Researcher: The target is a DUF721 domain-containing protein from Candidatus Kuenenbacteria.

Target sequence: MFFTPINSILNKKFRDSPLAERITASLVCEEFDKIMFAVFGEKIVHKAQAMYLNNSVLTIASLSPIISQEIKLHELELIDKVNRKFQGEIVKRLRLLI

Starting antibody Fv: VH: QVQLVQSGAEVKKPGSSVKVSCKASGGSNPPYLISWVRQAPGQGLEWMGWIFPSMGATNYAQKFQGRVIITADESSNTAYMELNSLKSEDTAVYYCAKSYIPRVDDDEDSDREQRDIWGQGTMVTVSS VL: DIVLTQTPLSLPVSLGDQASISCRSSQSVVDDFGDNLLHWYLQKPGQSPKLLIYKAHNRESGVPDRFSGSGSGTDFTLKISRVEAEDLGVYFCSQFTLSTPQTFGAGTKLELK

In silico complex, binder last:
């Protein structure tokens, strides 16, 4: 029985564990920070940071209204880039903590 | 769970400086941002500023600009608040606190991270 | 700066009374997701402030259900359905954003008649 509902359920449960969710969320935040640097360059440094991912919403701390506007203007591009890295719709929206 | 432990009470003369420490201990996730808030005897709460160490950023309340220096040592999980040119009206309890950063899914409390943490307070008395 | 105006500043009660505290902000505290970034704290005598209600309506873990928060935008209310002795102290509303100074209401002292 190489394909069984029980084995699929057990594998899904381990992947959906609280620890696995925290690790994945941390990796998404790290990658999103790199993507922001690639898109905006030096002006993003020390002005914004990905904080956490909950329910496919990525929260970004932004210390500047100008940077917040830049992130909003590029929201779909940034989401597309991070989702390509994780091969799925892991981020659906950005939340800017201002 | 994370705790914020502050340095002990201090008695200072006008014109001097004080440096209060705030060490984060316990738990698996150090606070992203530490705020400093003071409370004069019988008075309300007054925000002084915050530090966001991972972004290398600080923000100071206008009232304290030029007199307050907030720093952090990430290797020891310790934040510091230094207040210079002390006056008698600076007599207060000084708190460090983890600033609450709202999460989209705050009502699903499966995350073991605390939303709000305050140090025990540090009494600073400025008298001649 | 966002000004938070609390009323009343003093609220004398008997144990078992209902209590209601108002907080009005000088501008909206709603974020892009519709969350009200207005929080309620209790400071008991000799203690640090402790979070009671976050995002206007949500009770922090360990806060009894006799505490409830309501309101949106600029007008917010904290209610205590049956005041107990452990509820005495000073209640503060607060707002926090990274781009503006954190501010607090002046406080409402809940005290026995």
């Amino acid at each position: 029985m190489f394909f069984t509902p029980i084995n699929s359920i057990l594998n899904k449960k381990f992947r959906d564990s609280p620890l696995a969710e925290r690790i994945t969320a941390s990796l998404v935040c790290e990658e999103f920070d790199k993507i922001m640097f690639a898109v905006f360059g030096e002006k993003i440094v020390h002005k914004a940071q990905a904080m956490y991912l909950n329910n496919s919403v990525l929260t970004i701390a932004s210390l500047s209204p100008i940077i917040s506007q830049e992130i909003k203007l590029h929201e779909l591009e940034l989401i597309d880039k991070v989702n390509r890295k994780f091969q799925g719709e892991i981020v659906k929206r950005l939340r800017l903590l201002i | 769970q994370v705790q914020l432990v502050q340095s002990g009470a201090e008695v200072k003369k006008p014109g001097s400086s004080v440096k209060v420490s705030c060490k984060a201990s316990g738990g698996s996730n150090p606070p992203y941002l530490i705020s400093w808030v003071r409370q004069a005897p019988g008075q309300g709460l007054e925000w002084m500023g915050w530090i966001f160490p991972s972004m290398g950023a600080t923000n100071y309340a206008q009232k304290f600009q030029g007199r307050v220096i907030i720093t952090a040592d990430e290797s020891s999980n310790t934040a510091y608040m230094e207040l210079n040119s002390l006056k008698s009206e600076d007599t207060a309890v000084y708190y460090c606190a983890k600033s609450y950063i709202p999460r989209v899914d705050d009502d699903e409390d499966s995350d073991r991270e605390q939303r709000d943490i305050w140090g025990q307070g540090t009494m600073v008395t400025v008298s001649s | 700066d966002i000004v938070l105006t609390q009323t009343p500043l003093s609220l004398p009660v008997s144990l078992g009374d209902q209590a209601s505290i108002s907080c009005r902000s000088s501008q909206s505290v709603v974020d892009d997701f519709g969350d009200n970034l207005l929080h309620w704290y209790l400071q008991k005598p000799g203690q640090s402030p402790k979070l009671l209600i976050y995002k206007a309506h949500n009770r922090e873990s360990g806060v009894p259900d006799r505490f409830s928060g309501s309101g949106s935008g600029t007008d917010f209310t904290l209610k205590i359905s049956r005041v107990e002795a452990e509820d005495l102290g000073v209640y503060f509303c607060s707002q926090f954003t990274l781009s503006t100074p954190q501010t607090f209401g002046a406080g409402t002292k809940l005290e026995l008649k």

Modeller: Every structure and binding outcome here is predicted rather than measured.

Researcher: With each chain numbered sequentially, what do heavy-chain S54P and light-chain L98V do?

Modeller: The pair is predicted to bind far worse than the starting design, which remains the parent. Heavy-chain S54 hydrogen-bonds to target Q49, and light-chain L98 rests against target A61, L63 and L97. The variant has no reliable pose. Proline lacks the hydroxyl and valine has less reach, so either swap could be responsible.

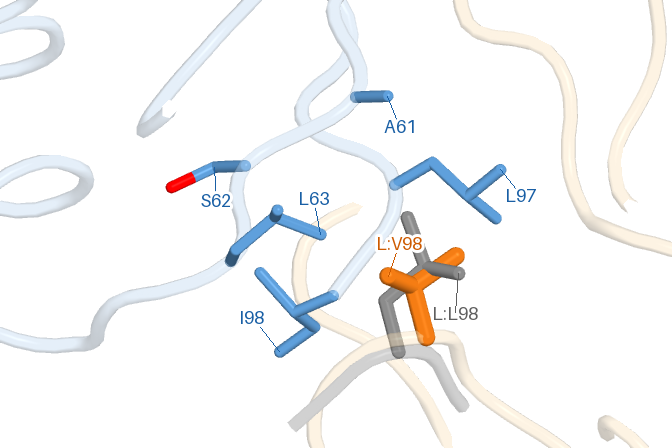
Light-chain L98V on the parent's pose, with the old side chain gray, the new one orange, and target A61, S62, L63, L97 and I98 blue. Only one of the repeated predictions is pictured each time, with dashes for its possible hydrogen bonds; some don't hold up in repeat predictions, and the text doesn't count them.

Researcher: What about heavy-chain M55L with heavy-chain D105G?

Modeller: That comes out far behind in the prediction. Heavy-chain M55 lies along target K47, A48, Q49 and L63, while heavy-chain D105 hydrogen-bonds to target N55. The new contacts are uncertain. Branched leucine may fit less well than flexible methionine, and glycine gives up a polar side chain, but their effects cannot be separated.

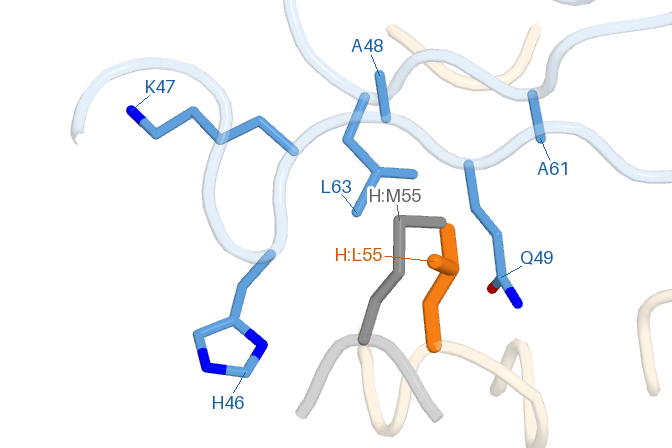
Heavy-chain M55L beside target H46, K47, A48, Q49, A61 and L63.

Researcher: And heavy-chain R103S alone?

Modeller: It is a much poorer predicted binder. In the parent, this CDR-H3 arginine leans on target Y52 and makes a backbone hydrogen bond with it. The variant cannot be placed confidently, though serine is plausibly too short to cover the aromatic ring.

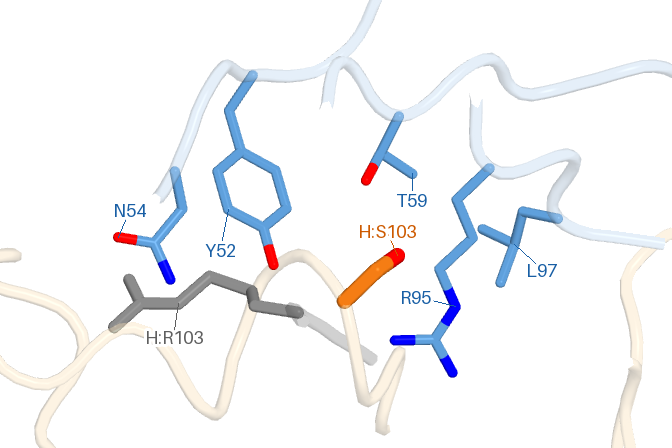
Heavy-chain R103S near target Y52, N54, T59, R95 and L97.

Researcher: How do heavy-chain F52P and I101L fare together?

Modeller: They are predicted to bind worse. Heavy-chain F52 covers target M51 and A61, and heavy-chain I101 meets target L97. No dependable pose emerges. Proline removes an aromatic ring from a hydrophobic patch and may distort CDR-H2, although leucine's different branching could also contribute.

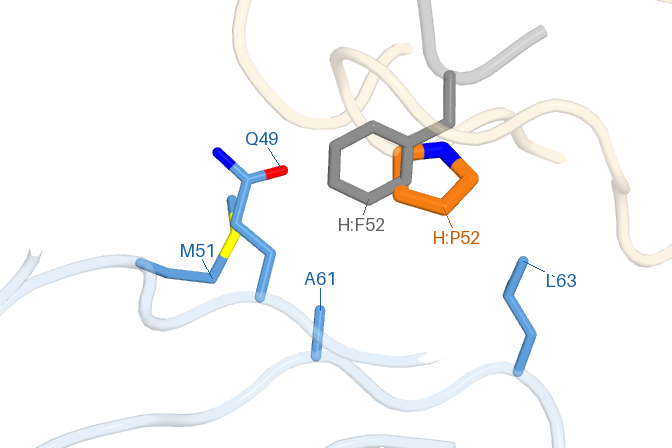
Heavy-chain F52P with target Q49, M51, A61 and L63.

Researcher: The next step combines heavy-chain R103N and light-chain F33W.

Modeller: The combination is predicted to bind far more weakly, with no settled placement. It shortens the side chain lying on target Y52 and enlarges the ring that sits against target V57, R93, L94 and R95. Lost contact at one site or crowding at the other could account for it.

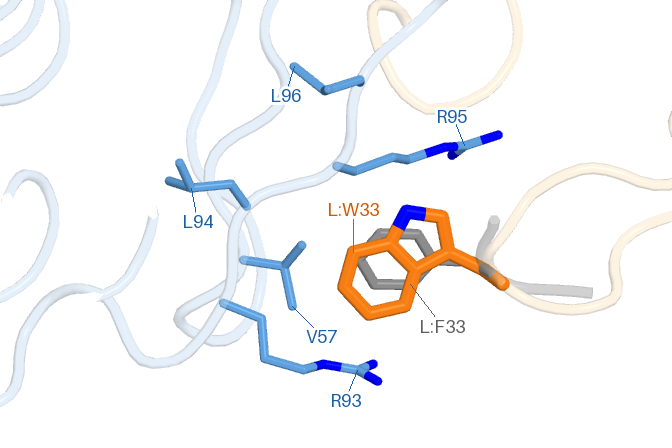
Light-chain F33W on the parent's pose, near target V57, R93, L94, R95 and L96.

Researcher: What happens with heavy-chain D105V?

Modeller: It comes out far behind the parent in the prediction, and its pose is unresolved. Valine cannot reproduce the aspartate's side-chain hydrogen bonding, here directed at target N55. That suggests a polar group suits this spot, which also fits the earlier step containing glycine.

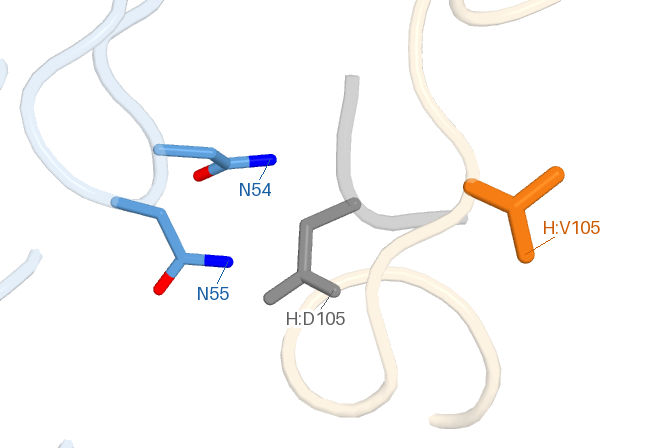
Heavy-chain D105V on the parent's pose, beside target N54 and N55.

Researcher: And heavy-chain R103M?

Modeller: It is a poorer predicted binder, though the drop is smaller than with serine. Methionine might preserve some of the long side chain's contact with target Y52 while lacking arginine's polar tip. There is no trustworthy pose to confirm that.

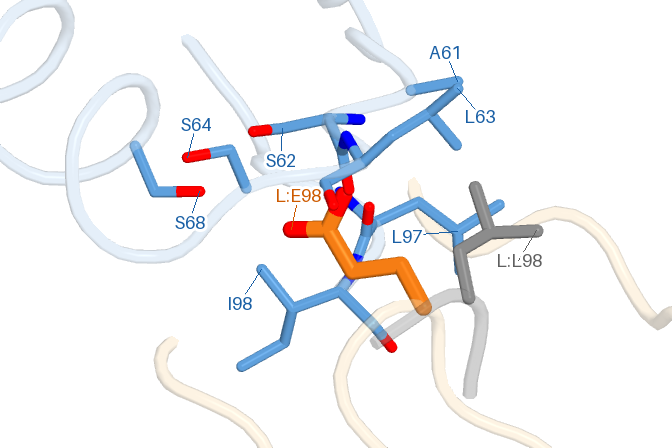
Light-chain L98E on the parent's pose, near target A61, L63, L97 and I98.

Researcher: What about heavy-chain F52I with light-chain L98E, the step just before that methionine swap?

Modeller: That pair is predicted to bind far worse, again without a clear pose. Isoleucine replaces the ring over target M51 and A61, while glutamate brings a charge to the nonpolar patch of target A61, L63 and L97. Burying a charge is usually costly, but neither swap is isolated. The starting design is still the parent.

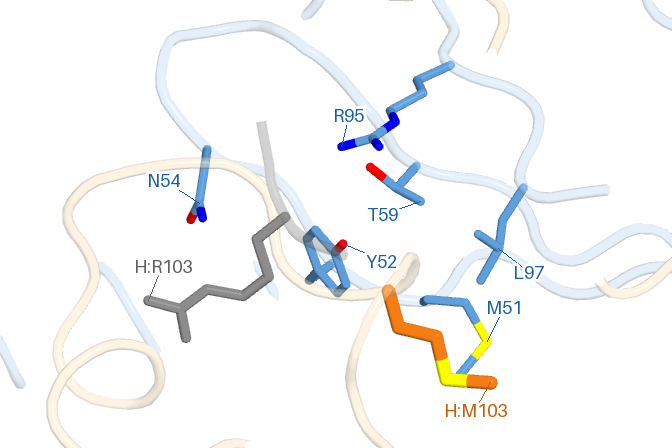
Heavy-chain R103M on the parent's pose, near target M51, Y52, N54 and R95.

Researcher: What does light-chain V29I do?

Modeller: It is predicted to bind better and becomes the parent. Neither valine nor isoleucine at this CDR-L1 position keeps a contact with the target, so the effect is presumably indirect, perhaps through the loop's shape.

Elsewhere, heavy-chain S54 gains a backbone hydrogen bond to target Q49, heavy-chain Y100 bonds to the backbone of target I98, and light-chain S99 meets target P65. In exchange, heavy-chain I101, P102 and V104 give up contacts with target L97, Y52 and R95, respectively.

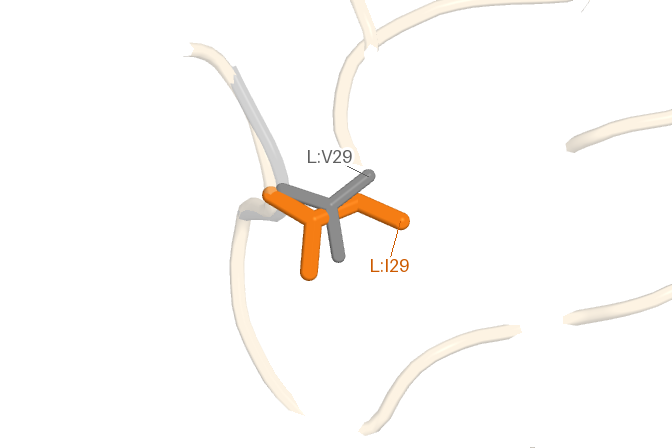
Light-chain V29I, with the old binder laid onto the new pose and no target residue close enough to draw.

Researcher: On that parent, how do light-chain D31L and F33L fare?

Modeller: They come out ahead in the prediction, and both carry forward. In the parent, light-chain D31 touches target I98 and light-chain F33 now only grazes target R93. After the swaps the pose shifts, leaving light-chain L31 without a steady partner and light-chain L33 against target S68 and Q69.

Heavy-chain I101 regains target L97, and heavy-chain P102 forms a hydrogen bond between its backbone and that of target I98. Heavy-chain W50 and M55 lose target L63 and H46, respectively. The benefit may lie in this rearrangement, and neither swap can take sole credit.

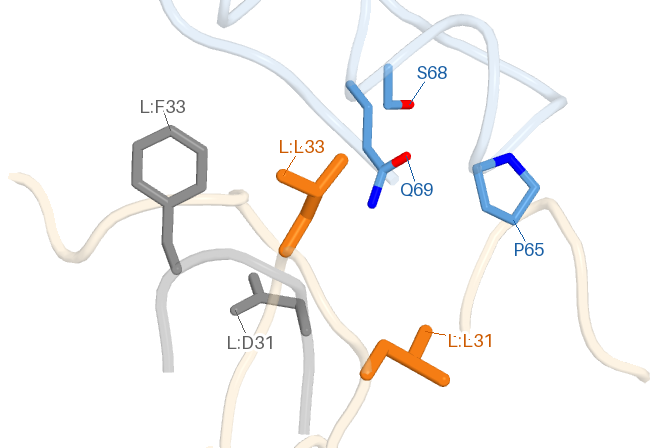
Light-chain F33L and D31L, with the old binder laid onto the new pose, near target P65, S68 and Q69.

Researcher: What about heavy-chain R103G?

Modeller: It is predicted to bind much more weakly. The arginine now lies against target R95, despite their like charges, whereas glycine only brushes target Y52, N54, T59 and R95. The binder moves, gaining contacts with target M51 but losing backbone hydrogen bonds to target Q49, L96 and I98. Any relief from repulsion seems outweighed by lost side-chain contact or a looser loop.

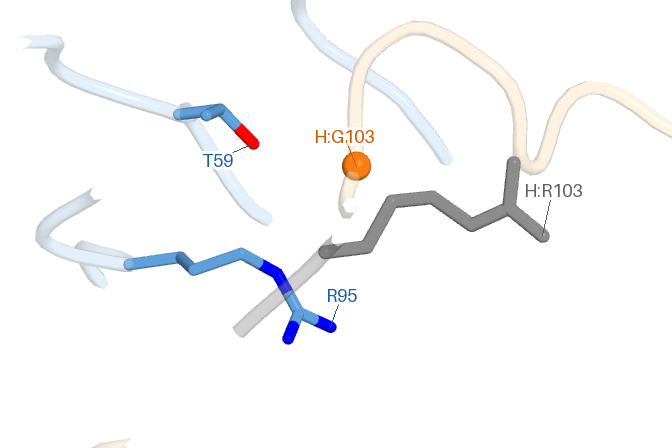
Heavy-chain R103G, with the old binder laid onto the new pose, beside target T59 and R95.

Researcher: Next are heavy-chain P102V and light-chain L31D.

Modeller: Together they give a better predicted binder, which becomes the parent. Heavy-chain V102 has no lasting target contact, so the proline's backbone bond to target I98 goes, while the restored light-chain D31 settles against that same residue.

The pose shifts again. Heavy-chain Y32 reaches target L97, and heavy-chain W50 and F52 close onto target L63. Heavy-chain I101 leaves target L97, and heavy-chain R103 moves away from target R95. Better aromatic coverage of the leucines and less repulsion may explain the gain, but the share of each swap is unknown.

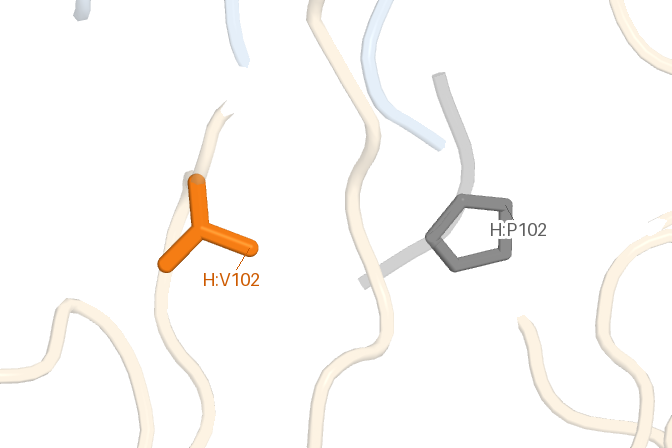
Heavy-chain P102V, with the old binder laid onto the new pose and no target residue near enough to show.

Researcher: How about heavy-chain D109E with light-chain D32S?

Modeller: That step comes out far behind in the prediction. Light-chain D32 forms a salt bridge with target K72, touches target L96 and hydrogen-bonds to its backbone. Serine keeps none of this. Heavy-chain D109 only skims target N54 and N55, and glutamate finds no stable contact. The binder also shifts, losing contacts with target Y52, L63 and L97. The missing light-chain carboxylate looks the likelier cause, though this pair cannot establish that.

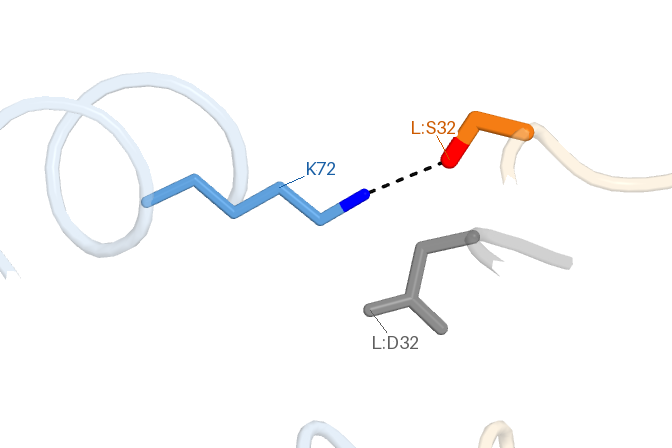
Light-chain D32S, with the old binder laid onto the new pose, beside target K72.

Researcher: And light-chain D32P by itself?

Modeller: It is predicted to bind far worse, and no reliable placement results. Proline cannot pair with the charge of target K72 or donate a hydrogen bond, and it may bend CDR-L1 too. Alongside the serine step, this suggests that the aspartate is an anchor.

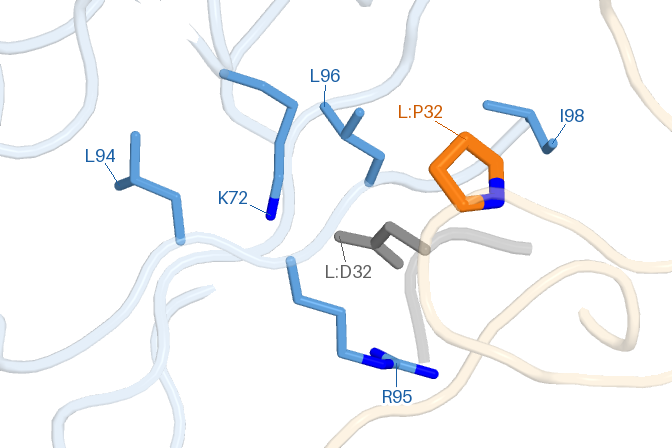
Light-chain D32P on the parent's pose, near target K72, L94, R95, L96 and I98.

Researcher: What does light-chain V30I do?

Modeller: Predicted binding is about the same, so the parent stays. Both side chains make only glancing contact with target I98, and the extra carbon apparently finds little to do.

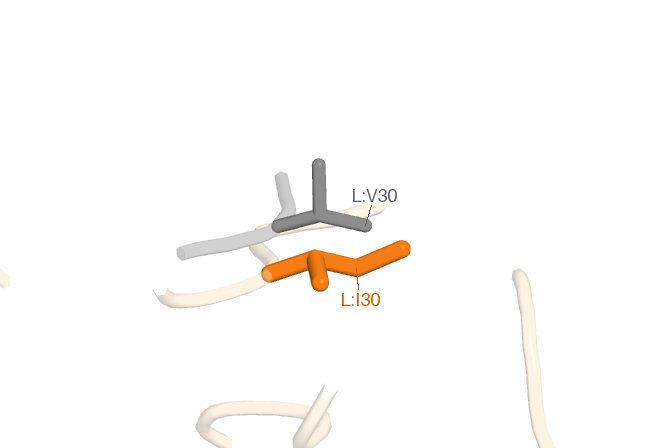
Light-chain V30I, with no target residue close enough to draw.

Researcher: What about light-chain D31L together with light-chain T97Y?

Modeller: This is a much poorer predicted binder. The local contacts do not explain it: light-chain position 31 still rests on target I98, and position 97 still only grazes it. However, the pose changes, separating heavy-chain F52 from target L63 and heavy-chain E113 from target L97, and breaking the bond from light-chain D32 to the backbone of target L96. Light-chain D31L also appears in an earlier favorable pair, so the bulky tyrosine or the different context may matter.

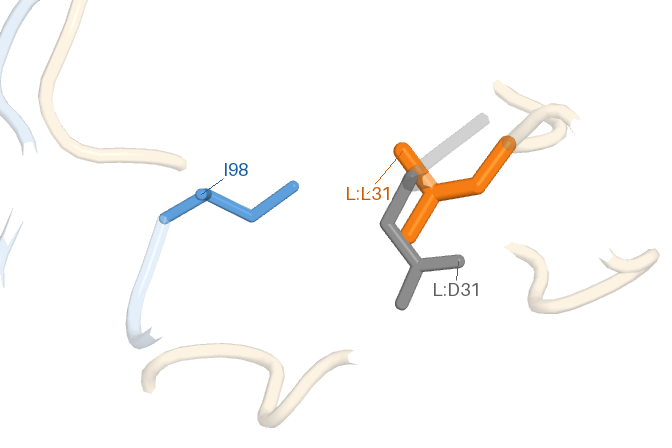
Light-chain D31L, with the old binder laid onto the new pose, beside target I98.

Researcher: How does heavy-chain S54D fare?

Modeller: It is predicted to bind far more weakly. Serine holds target Q49 through backbone and side-chain hydrogen bonds, while aspartate hardly reaches it. Heavy-chain M55 also loses target A61 and heavy-chain D111 loses target Y52, although light-chain D32 adds contact with target K72. The site seems to suit a small, neutral hydroxyl, consistent with the earlier step containing proline here.

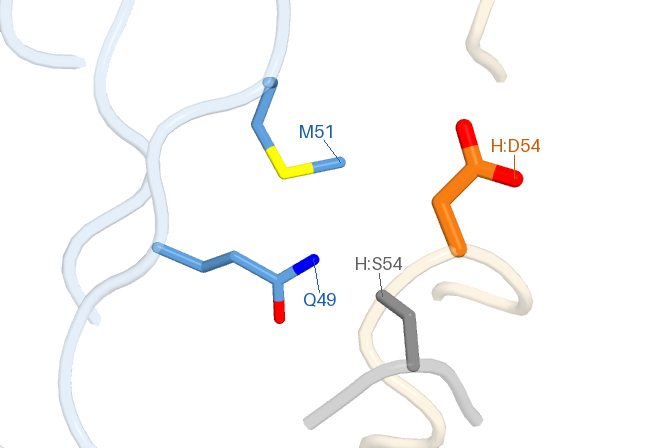
Heavy-chain S54D beside target Q49 and M51.

Researcher: And heavy-chain D111N?

Modeller: It comes out about level in the prediction and is not kept. Aspartate lies against target Y52 and N54. Asparagine keeps the first contact and makes a backbone hydrogen bond to the second, while heavy-chain E108 picks up target R22. The negative charge therefore seems dispensable here.

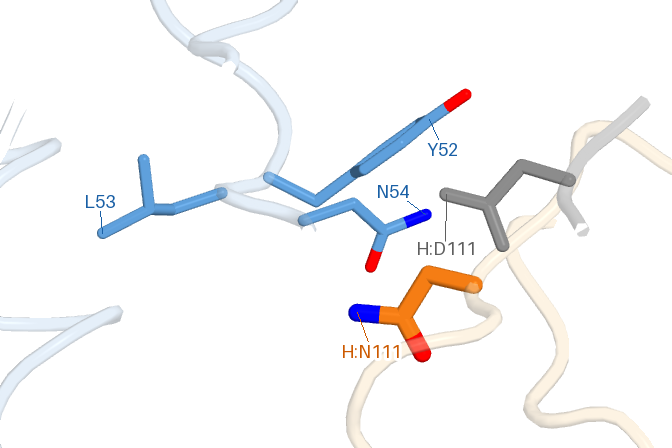
Heavy-chain D111N, with the old binder laid onto the new pose, near target Y52, L53 and N54.

Researcher: Which design is best overall?

Modeller: It is the parent carrying heavy-chain P102V and light-chain V29I and F33L, with light-chain D31 restored. It is predicted to bind far better than the start, and its modelled interface is confident.

Final sequence: VH: QVQLVQSGAEVKKPGSSVKVSCKASGGSNPPYLISWVRQAPGQGLEWMGWIFPSMGATNYAQKFQGRVIITADESSNTAYMELNSLKSEDTAVYYCAKSYIVRVDDDEDSDREQRDIWGQGTMVTVSS VL: DIVLTQTPLSLPVSLGDQASISCRSSQSIVDDLGDNLLHWYLQKPGQSPKLLIYKAHNRESGVPDRFSGSGSGTDFTLKISRVEAEDLGVYFCSQFTLSTPQTFGAGTKLELK

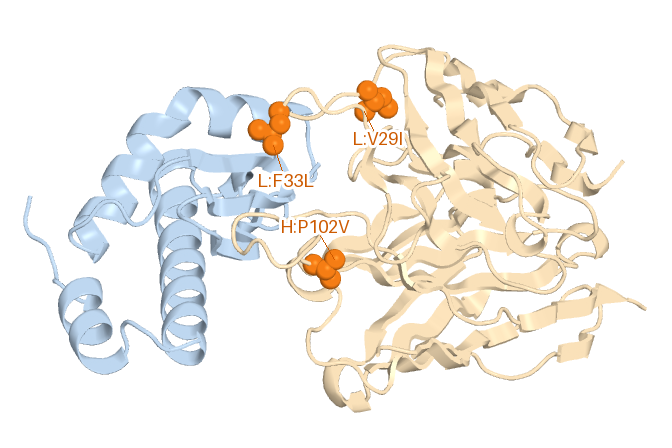
The whole final complex, with the target pale blue, the binder pale orange and side chains that differ from the start as orange spheres.

Researcher: What does this target want from a binder?

Modeller: The predictions favor hydrophobic cover for target M51, A61, L63, L97 and I98, supplied by aromatic heavy-chain Y32, W50 and F52 and by light-chain L37 and L98. Flexible heavy-chain M55 extends that cover along target H46 to Q49.

Around this patch, they favor a small hydroxyl at heavy-chain S54 for target Q49 and a carboxylate at light-chain D32 for target K72. Single swaps at either carry a large predicted cost. Target R95 meets heavy-chain E113 through a salt bridge and also touches light-chain L33, while heavy-chain position 111 accepts an acid or an amide beside target Y52.

The predictions argue against proline or aspartate at heavy-chain position 54, against removing the light-chain D32 carboxylate, and, from paired swaps only, against shrinking or charging the hydrophobic core. They also favor keeping heavy-chain R103 and D105, whose replacements all fall behind in earlier parents, although neither holds a steady contact in the final pose. Loop positions off the interface, such as light-chain I29, deserve attention too, since they can change how the rest of the binder is predicted to sit.